# Substitutions in a minibinder against a bacterial class II aminoacyl-tRNA synthetase domain

The binder covered a broad surface: an exposed β-strand edge, the largely hydrophobic helices beside it, and a rim of more polar loops. That surface belongs to a bacterial protein containing a class II aminoacyl-tRNA synthetase family domain.

Target sequence: MPQHTRPARGMRDFLPADVRRRQYVIDIVRGVYERYGFEPLETPALEKIETLTGKYGEEGNKLIFKVLRRGEHETSGETDLALRYDLTVPLARVVAENRGQLPKFFKRYQIQPVWRADRPARGRFREFFQCDVDAIGSASAVVEVEMIAAVSEVLQTLGFTDFVVQLNHRQLLSAMLDGARVAAERQNERDRWRGVRPVSARL

Starting design, an 85-residue minibinder: MIRSFKIELRNEDGNKAVIYTYEIDTDSDETFEDVAFLIQKLNSKSLDEVLENSDEDIVLVVFVVYRKKDITLYHPSIVFFLKSS

The predicted pose of the binder on its target:
């Protein structure tokens, strides 16, 4: 009886406070990315196996959760669908399918769960959210600055306020720690992220 | 060529954010799908390293810049590990 009420191994129930913590983070990420001009994308949780199995190599293919075919195929062990493993291969599929409807310079964010059949271990989850942004179709250095600025703003809003990003052509991100910050005090007053306290950047 | 570096940030209470940056500069004729495979591989490697060393809530950022001839792809991926109480 107790076995029936537990989530599958590596999966979690999120109780109301946990949901509110996650939503707080997601709202920050979405708000920042929208202001930087990224547009939302969502894709199905299930993808055709052919979409996934050719893309991840042998090691990745072992970690895909596959779905048995329905009906008389169930006993054969055949599979034709699988849970997405990341958000990047689904993006590539969307771009290939919708080329004529998408802009040449395409900026998208995607905030959805992914599934990986990792070996069971303490603290390792088989279902978790990714918050991906991608900018496709430009070689401009302005795009790099924009992406770094967006990520930096998310981190700063989450309480990682004591870093400076150094830009050069061979590095995307460099943080410089300046010690504890006044921003951490503001986070304490209203922050739904209270279970994970603000962080000062140290190298 | 792939270059990488790692930055670890901590707040005053010791909670962590970890940033992995990967810079890929190549002239190869890789497709976007080939790049997606590499990005997934780098994200999984970064995740494994972070999870091995922490039981707490953590922010992981994996920032990949892929450059070839006429195209640059910028892909930051942010993952939040919000562990239940």
């Amino acid at each position: 009886m107790p076995q029936h009420t537990r989530p599958a191994r590596g999966m979690r129930d999120f109780l109301p406070a946990d949901v509110r913590r996650r939503q707080y983070v997601i709202d920050i990420v979405r708000g920042v990315y929208e202001r930087y001009g990224f547009e939302p994308l969502e894709t199905p949780a299930l993808e055709k196996i052919e979409t996934l199995t050719g893309k991840y190599g042998e090691e990745g293919n072992k970690l895909i959760f596959k779905v048995l075919r329905r009906g008389e195929h169930e006993t054969s062990g055949e599979t034709d669908l699988a849970l997405r493993y990341d958000l990047t291969v689904p993006l590539a599929r969307v771009v290939a399918e919708n080329r004529g409807q998408l802009p040449k310079f395409f900026k998208r964010y995607q905030i959805q769960p992914v599934w990986r059949a990792d070996r069971p271990a303490r603290g390792r989850f088989r279902e978790f959210f990714q918050c991906d942004v991608d900018a496709i179709g430009s070689a401009s250095a302005v795009v790099e600055v924009e992406m770094i600025a967006a990520v930096s703003e998310v981190l700063q809003t989450l309480g990682f306020t004591d870093f400076v990003v150094q830009l050069n052509h061979r590095q995307l991100l460099s943080a410089m720690l300046d010690g504890a910050r006044v921003a951490a005090e503001r986070q304490n007053e209203r922050d739904r992220w209270r279970g994970v306290r603000p962080v000062s950047a140290r190298l | 060529m792939i270059r990488s570096f790692k930055i670890e940030l901590r707040n005053e209470d010791g909670n962590k954010a970890v940033i992995y940056t990967y810079e890929i500069d190549t002239d190869s004729d890789e497709t976007f799908e080939d790049v997606a495979f590499l990005i997934q591989k780098l994200n999984s490697k970064s995740l494994d390293e972070v999870l091995e060393n922490s039981d707490e809530d953590i922010v992981l950022v994996v920032f990949v810049v892929y450059r070839k001839k006429d195209i640059t792809l910028y892909h930051p991926s942010i993952v939040f590990f919000l562990k239940s109480s």

The binder's fourth strand paired with target C131 to A135, its other strands faced target M147, L155 and F160, and its helix lay across target T88, V89 and A92. All structures and outcomes here were computed, not measured.

## Round 1: L9Q

Binder L9, on the first strand, rested against target F160 and F163. The bottom line on L9Q was poorer predicted binding, so the starting design remained the current lead. Glutamine hydrogen-bonded to the backbone of target D162 but left F160, probably a poor exchange for leucine's fit between aromatic rings.

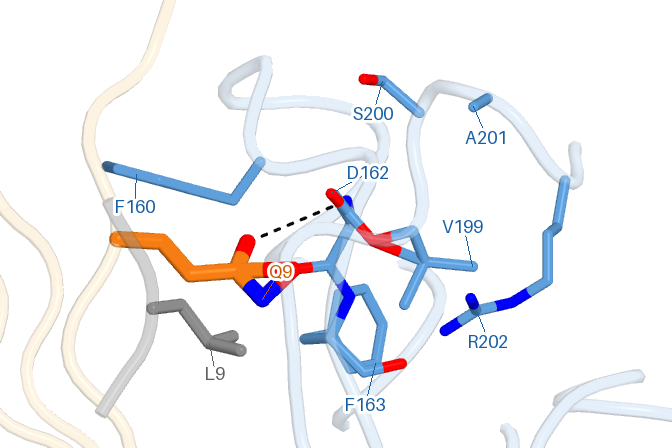
L9Q near target F160, D162 and F163, with the old side chain gray, the new one orange and target residues blue. Dashes in these pictures mark polar contacts in a single prediction; the text goes by what most predictions agree on, which may be fewer bonds.

## Round 2: A17V, F37E, Q40R

Binder A17, on the second strand, touched target F160. On the helix, F37 lay along target K55 to G57, and Q40 hydrogen-bonded to target Y85. Predicted binding strength was far lower than for the current lead. The variant could not be placed reliably, leaving no contacts to show which substitution was responsible.

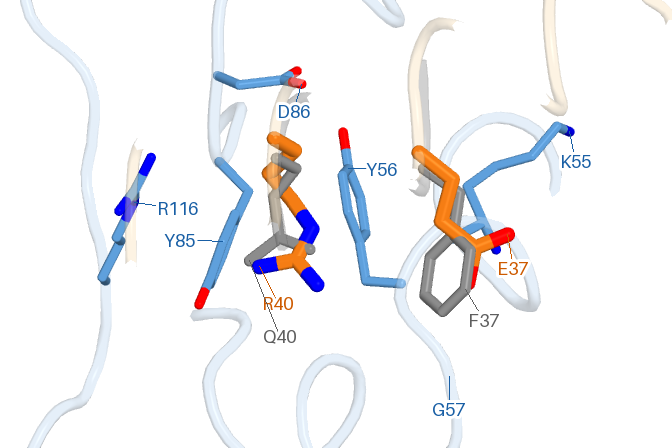
Q40R and F37E with target K55, Y56, Y85 and D86.

## Round 3: L82F

Binder L82, just beyond the fourth strand, touched target R21 and R22 and made a backbone hydrogen bond to R12. Modelled binding by the variant surpassed that of the current lead, and L82F was carried forward.

Phenylalanine met target R21 and V25, and the binder shifted, bringing its F37 against target L52, T53 and G54. The gain may have come from the ring reaching a hydrophobic neighbour, from the reseated helix, or both.

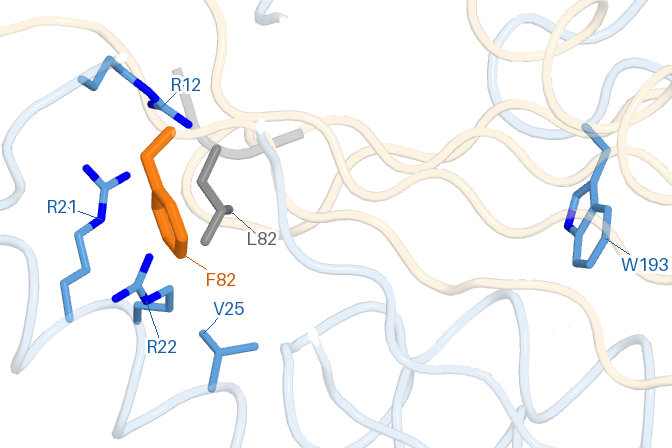
L82F with target R12, R21, R22 and V25.

## Round 4: F5Y

Binder F5, on the first strand, had no consistent partner in the current lead. Weaker binding was computed for F5Y, which was dropped. Tyrosine grazed target Q166, while the binder moved and its I19 lost target F163. The added hydroxyl apparently offered too little to offset that hydrophobic contact.

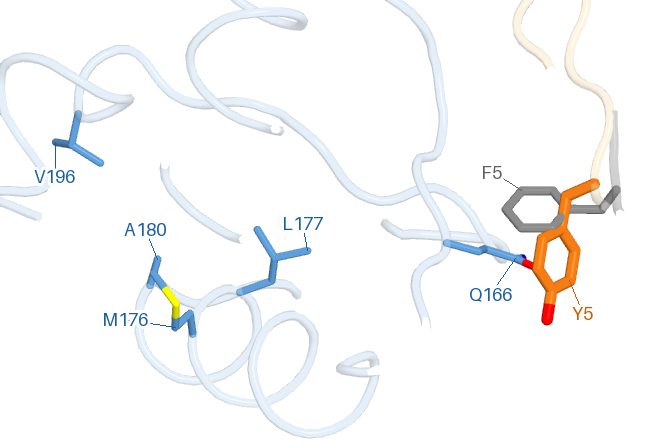
F5Y with target Q166, M176 and V196.

## Round 5: E30R, F32V, L51E

Binder F32, on the helix, nestled among target L91, A92, V95 and I136. In the binder's loops, E30 had no regular partner and L51 leaned on target R124. The variant was predicted to be a badly compromised binder and was discarded.

Valine only brushed target A92, R30 stayed free, and E51 skimmed the target loop around R124. Emptying the hydrophobic patch was a plausible cause, though F32V was not tested alone.

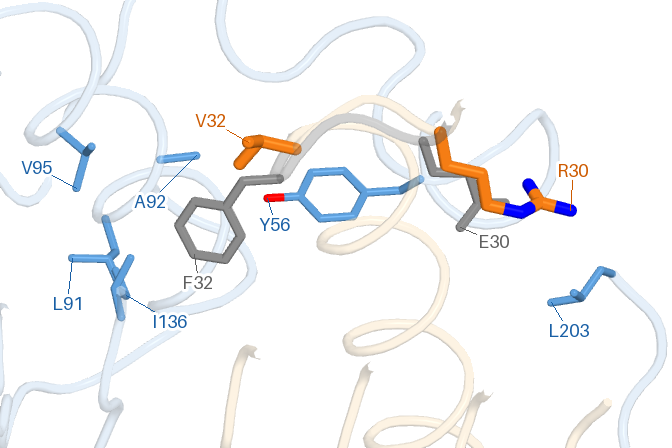
F32V and E30R with target L91, A92, V95 and I136.

## Round 6: D34E, V59I, V65I

Binder D34, on the helix, formed a salt bridge with target K55. On the third strand, V59 touched target F160 and V65 had no lasting contact. The verdict was poorer predicted binding, and none was kept. I59 retained target F160 and I65 reached target E144, but the longer E34 lost the salt bridge, which may have contributed.

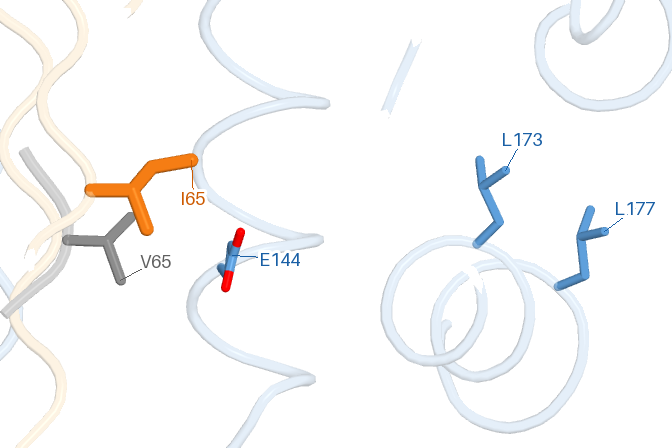
V65I with target E144, L173 and L177.

## Round 7: E23W, I39L, S77K

Binder E23, on the second strand, was unengaged, I39 on the helix touched target T88, and S77 on the pairing strand hydrogen-bonded to target Q130. Computed binding strength fell far below that of the current lead. No dependable pose emerged. A long, charged lysine might have disrupted the strand pairing, but the other substitutions could not be excluded.

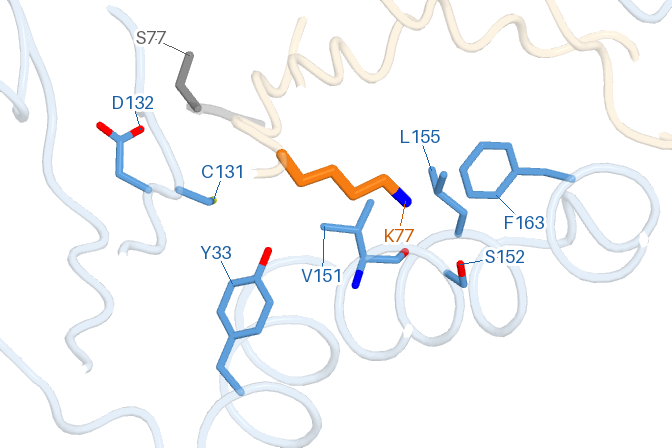
S77K, laid onto the earlier design's pose, with target Y33, C131, D132 and V151.

## Round 8: F5M, K6H, K41F

Binder F5 and K6, on the first strand, lacked stable contacts, and K41 on the helix grazed target Y56. Predicted binding trailed that of the current lead. Only the methionine found a partner, target V196. The binder shifted, its F32 losing target V95 and its F37 losing target L52 and T53, so looser helix packing may have been the cost.

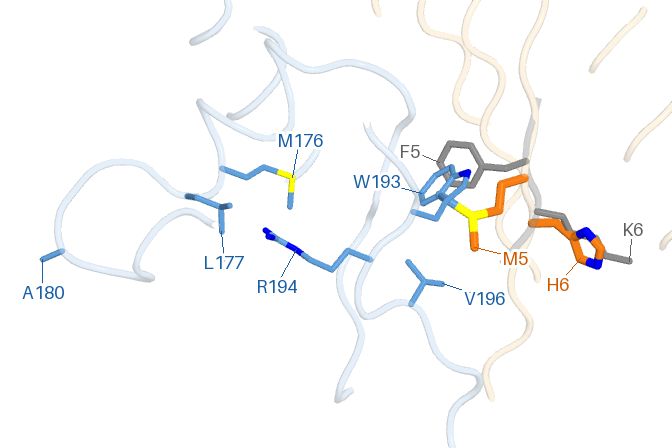
F5M and K6H with target M176, W193 and V196.

## Round 9: Y74R

Binder Y74, on the pairing strand, lightly touched target V133, D134 and M147. Much weaker binding was computed for Y74R, and it was rejected. Without a trustworthy pose the mechanism stayed uncertain, but a flexible cation probably suited this partly hydrophobic site less than an aromatic ring did.

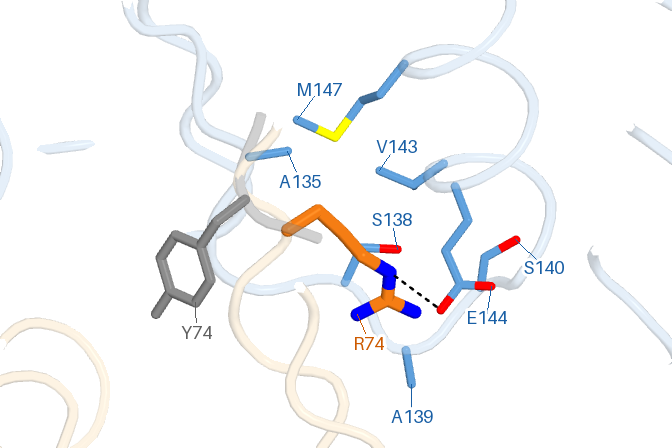
Y74R with target A135, V143, E144 and M147.

## Round 10: S84E

Binder S84, in the C-terminal tail, made no persistent contact. The variant behaved as a compromised binder in the prediction, so serine stayed. Glutamate found no partner either. The pose moved, separating binder F37 from target L52 and T53, but the local contacts did not explain why.

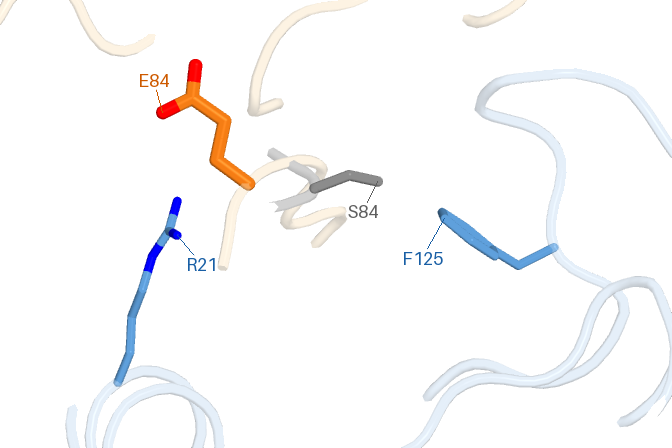
S84E with target R21 and F125.

## Round 11: L51E, F63L, P76V

Binder L51 leaned on target R124, and F63, on the third strand, covered target M147, I148 and V151. P76, within the pairing strand, only skimmed target C131 to V133. The bottom line was greatly improved predicted binding, and all three substitutions entered the current lead.

V76 made a backbone hydrogen bond with target V133 and packed against V133, M147 and V151. E51 and L63 held no steady contacts, but in the shifted pose binder E52 reached target R124, and Y74 engaged target A135 and S140. Proline lacks an amide hydrogen, whereas valine has one and favours β structure. Better strand pairing was therefore a likely explanation, although no variant isolated P76V.

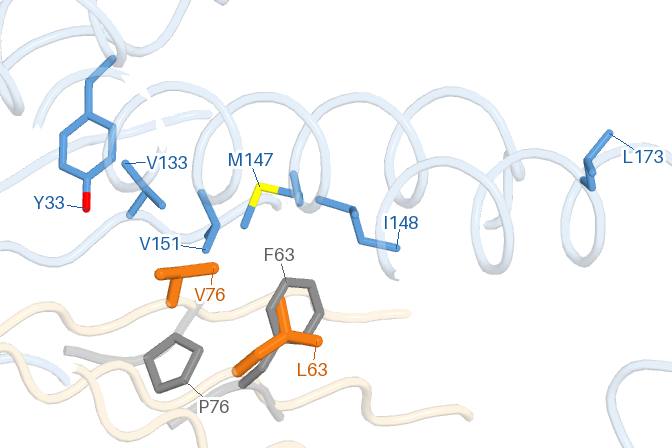
P76V and F63L with target V133, M147, I148 and V151.

## Round 12: F37H

Binder F37 lay against target L52, T53, G54, Y56 and V89. Predicted binding strength seemed level with the current lead, which kept phenylalanine. Histidine hydrogen-bonded to the backbone of target T51, L52 and G54, perhaps compensating for reduced packing and for the lost salt bridge between binder D34 and target K55.

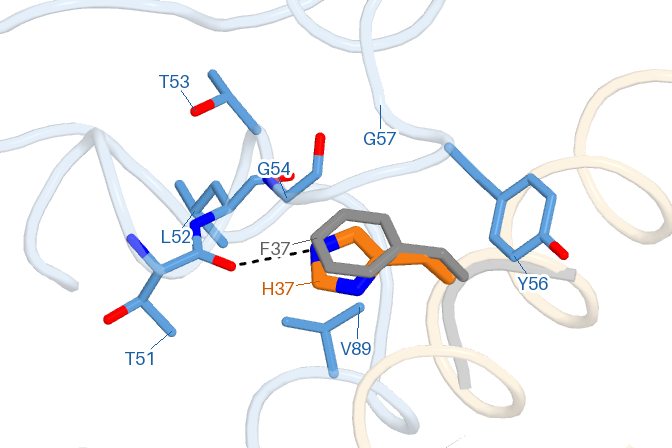
F37H with target T51, L52, G54 and V89.

## Round 13: V76I

Binder V76 paired with target V133 and touched M147 and V151. Modelled binding by V76I resembled that of the current lead, and valine stayed. Isoleucine reproduced the backbone bond and the packing, suggesting that either β-branched side chain sufficed.

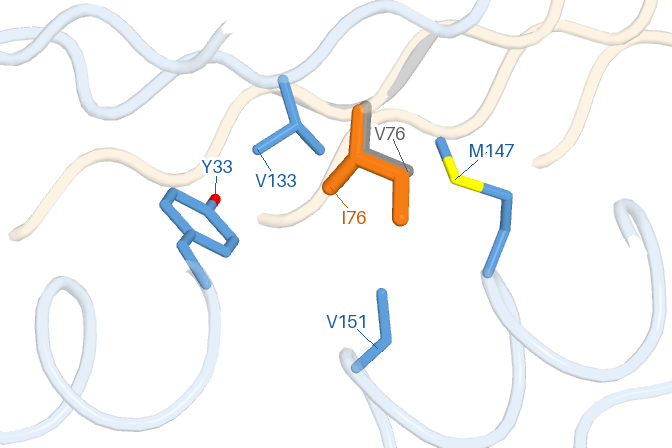
V76I with target V133, M147 and V151.

## Round 14: E8D, N15I, V61Y

Across the binder's first three strands, E8 brushed target W193, N15 touched target L203, and V61 met target V151. Far weaker binding was computed, and the set was dropped.

D8 lost contact, I15 moved to target F160, and Y61 lay against target V151 and L155. The pairing strand meanwhile lost contacts with target S140, M147 and V154. The bulky tyrosine may have crowded that strand, though its effect was not isolated.

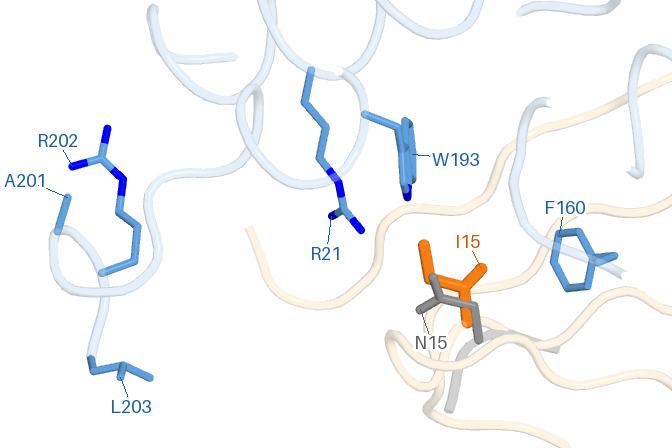
N15I with target F160, W193 and L203.

## Round 15: E8D, F37L, Q40R

Binder E8 grazed target W193, F37 sat between the target's L52 to Y56 stretch and V89, and Q40 touched target Y85 and D86. The variant behaved as a predicted equal of the current lead and was not adopted.

D8 was unengaged and L37 made only light contact, while R40 added target V89 and a hydrogen bond to the backbone of target L52. Gains and losses may have cancelled. Tolerance of arginine here cast suspicion on F37E or A17V in round 2, although the background differed.

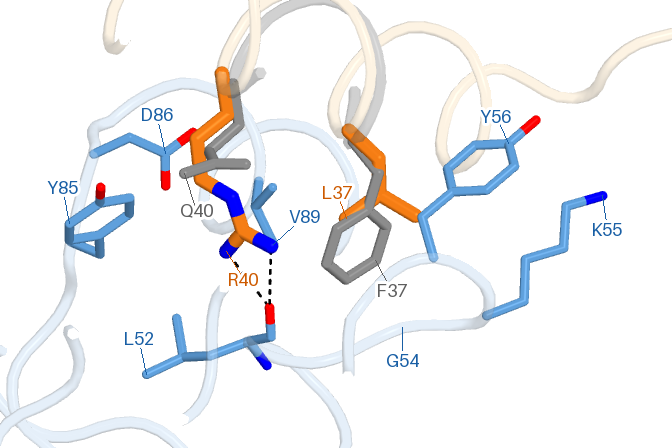
F37L and Q40R with target L52, Y85, D86 and V89.

## Round 16: E12P, K16R, F32L

Binder E12, in a loop, shared a backbone hydrogen bond with target V199. K16, on the second strand, brushed target F160, and F32 covered target L91, A92, V95 and I136. In sum, predicted binding was essentially unaffected, and the current lead stood.

P12 lost the backbone bond and grazed target G159, while R16 behaved like lysine. L32 kept target A92, V95 and I136, suggesting that leucine had the reach valine lacked.

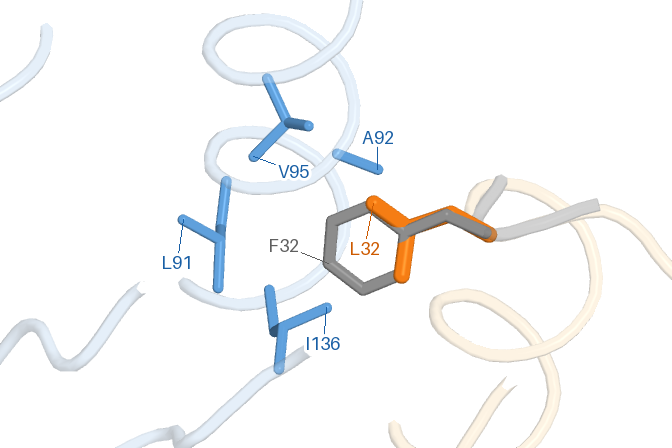
F32L with target L91, A92, V95 and I136.

## The final design and what the target favoured

The best design came from round 11 and carried L51E, F63L, P76V and L82F. It was predicted to bind far better than the start, with a confidently modelled interface.

Final sequence: MIRSFKIELRNEDGNKAVIYTYEIDTDSDETFEDVAFLIQKLNSKSLDEVEENSDEDIVLVVLVVYRKKDITLYHVSIVFFFKSS

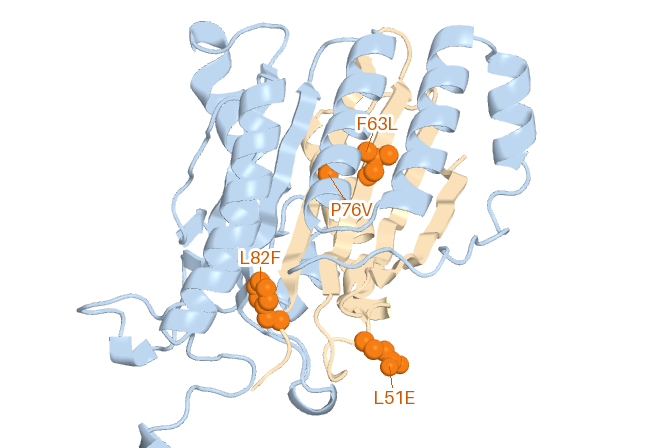
The final complex, with the target pale blue, the binder pale orange and side chains that differ from the start as orange spheres.

The predictions favoured a regular strand at binder positions 74 to 78, paired with target C131 to A135, with tyrosine at 74 and valine or isoleucine at 76. Around it, they preferred leucine at binder position 9, against target F160 and F163, and phenylalanine at 82, beside target R21. On the binder's helix, phenylalanine or leucine at 32 covered the patch around target A92, while 37 accepted phenylalanine, histidine or, alongside Q40R, leucine.

The substitutions to avoid on their own were Y74R above all, then L9Q, F5Y and S84E. With less certainty, because each came in a group, the predictions also argued against a short side chain at binder position 32, an acid at 37, a bulky ring at 61 and lysine at 77.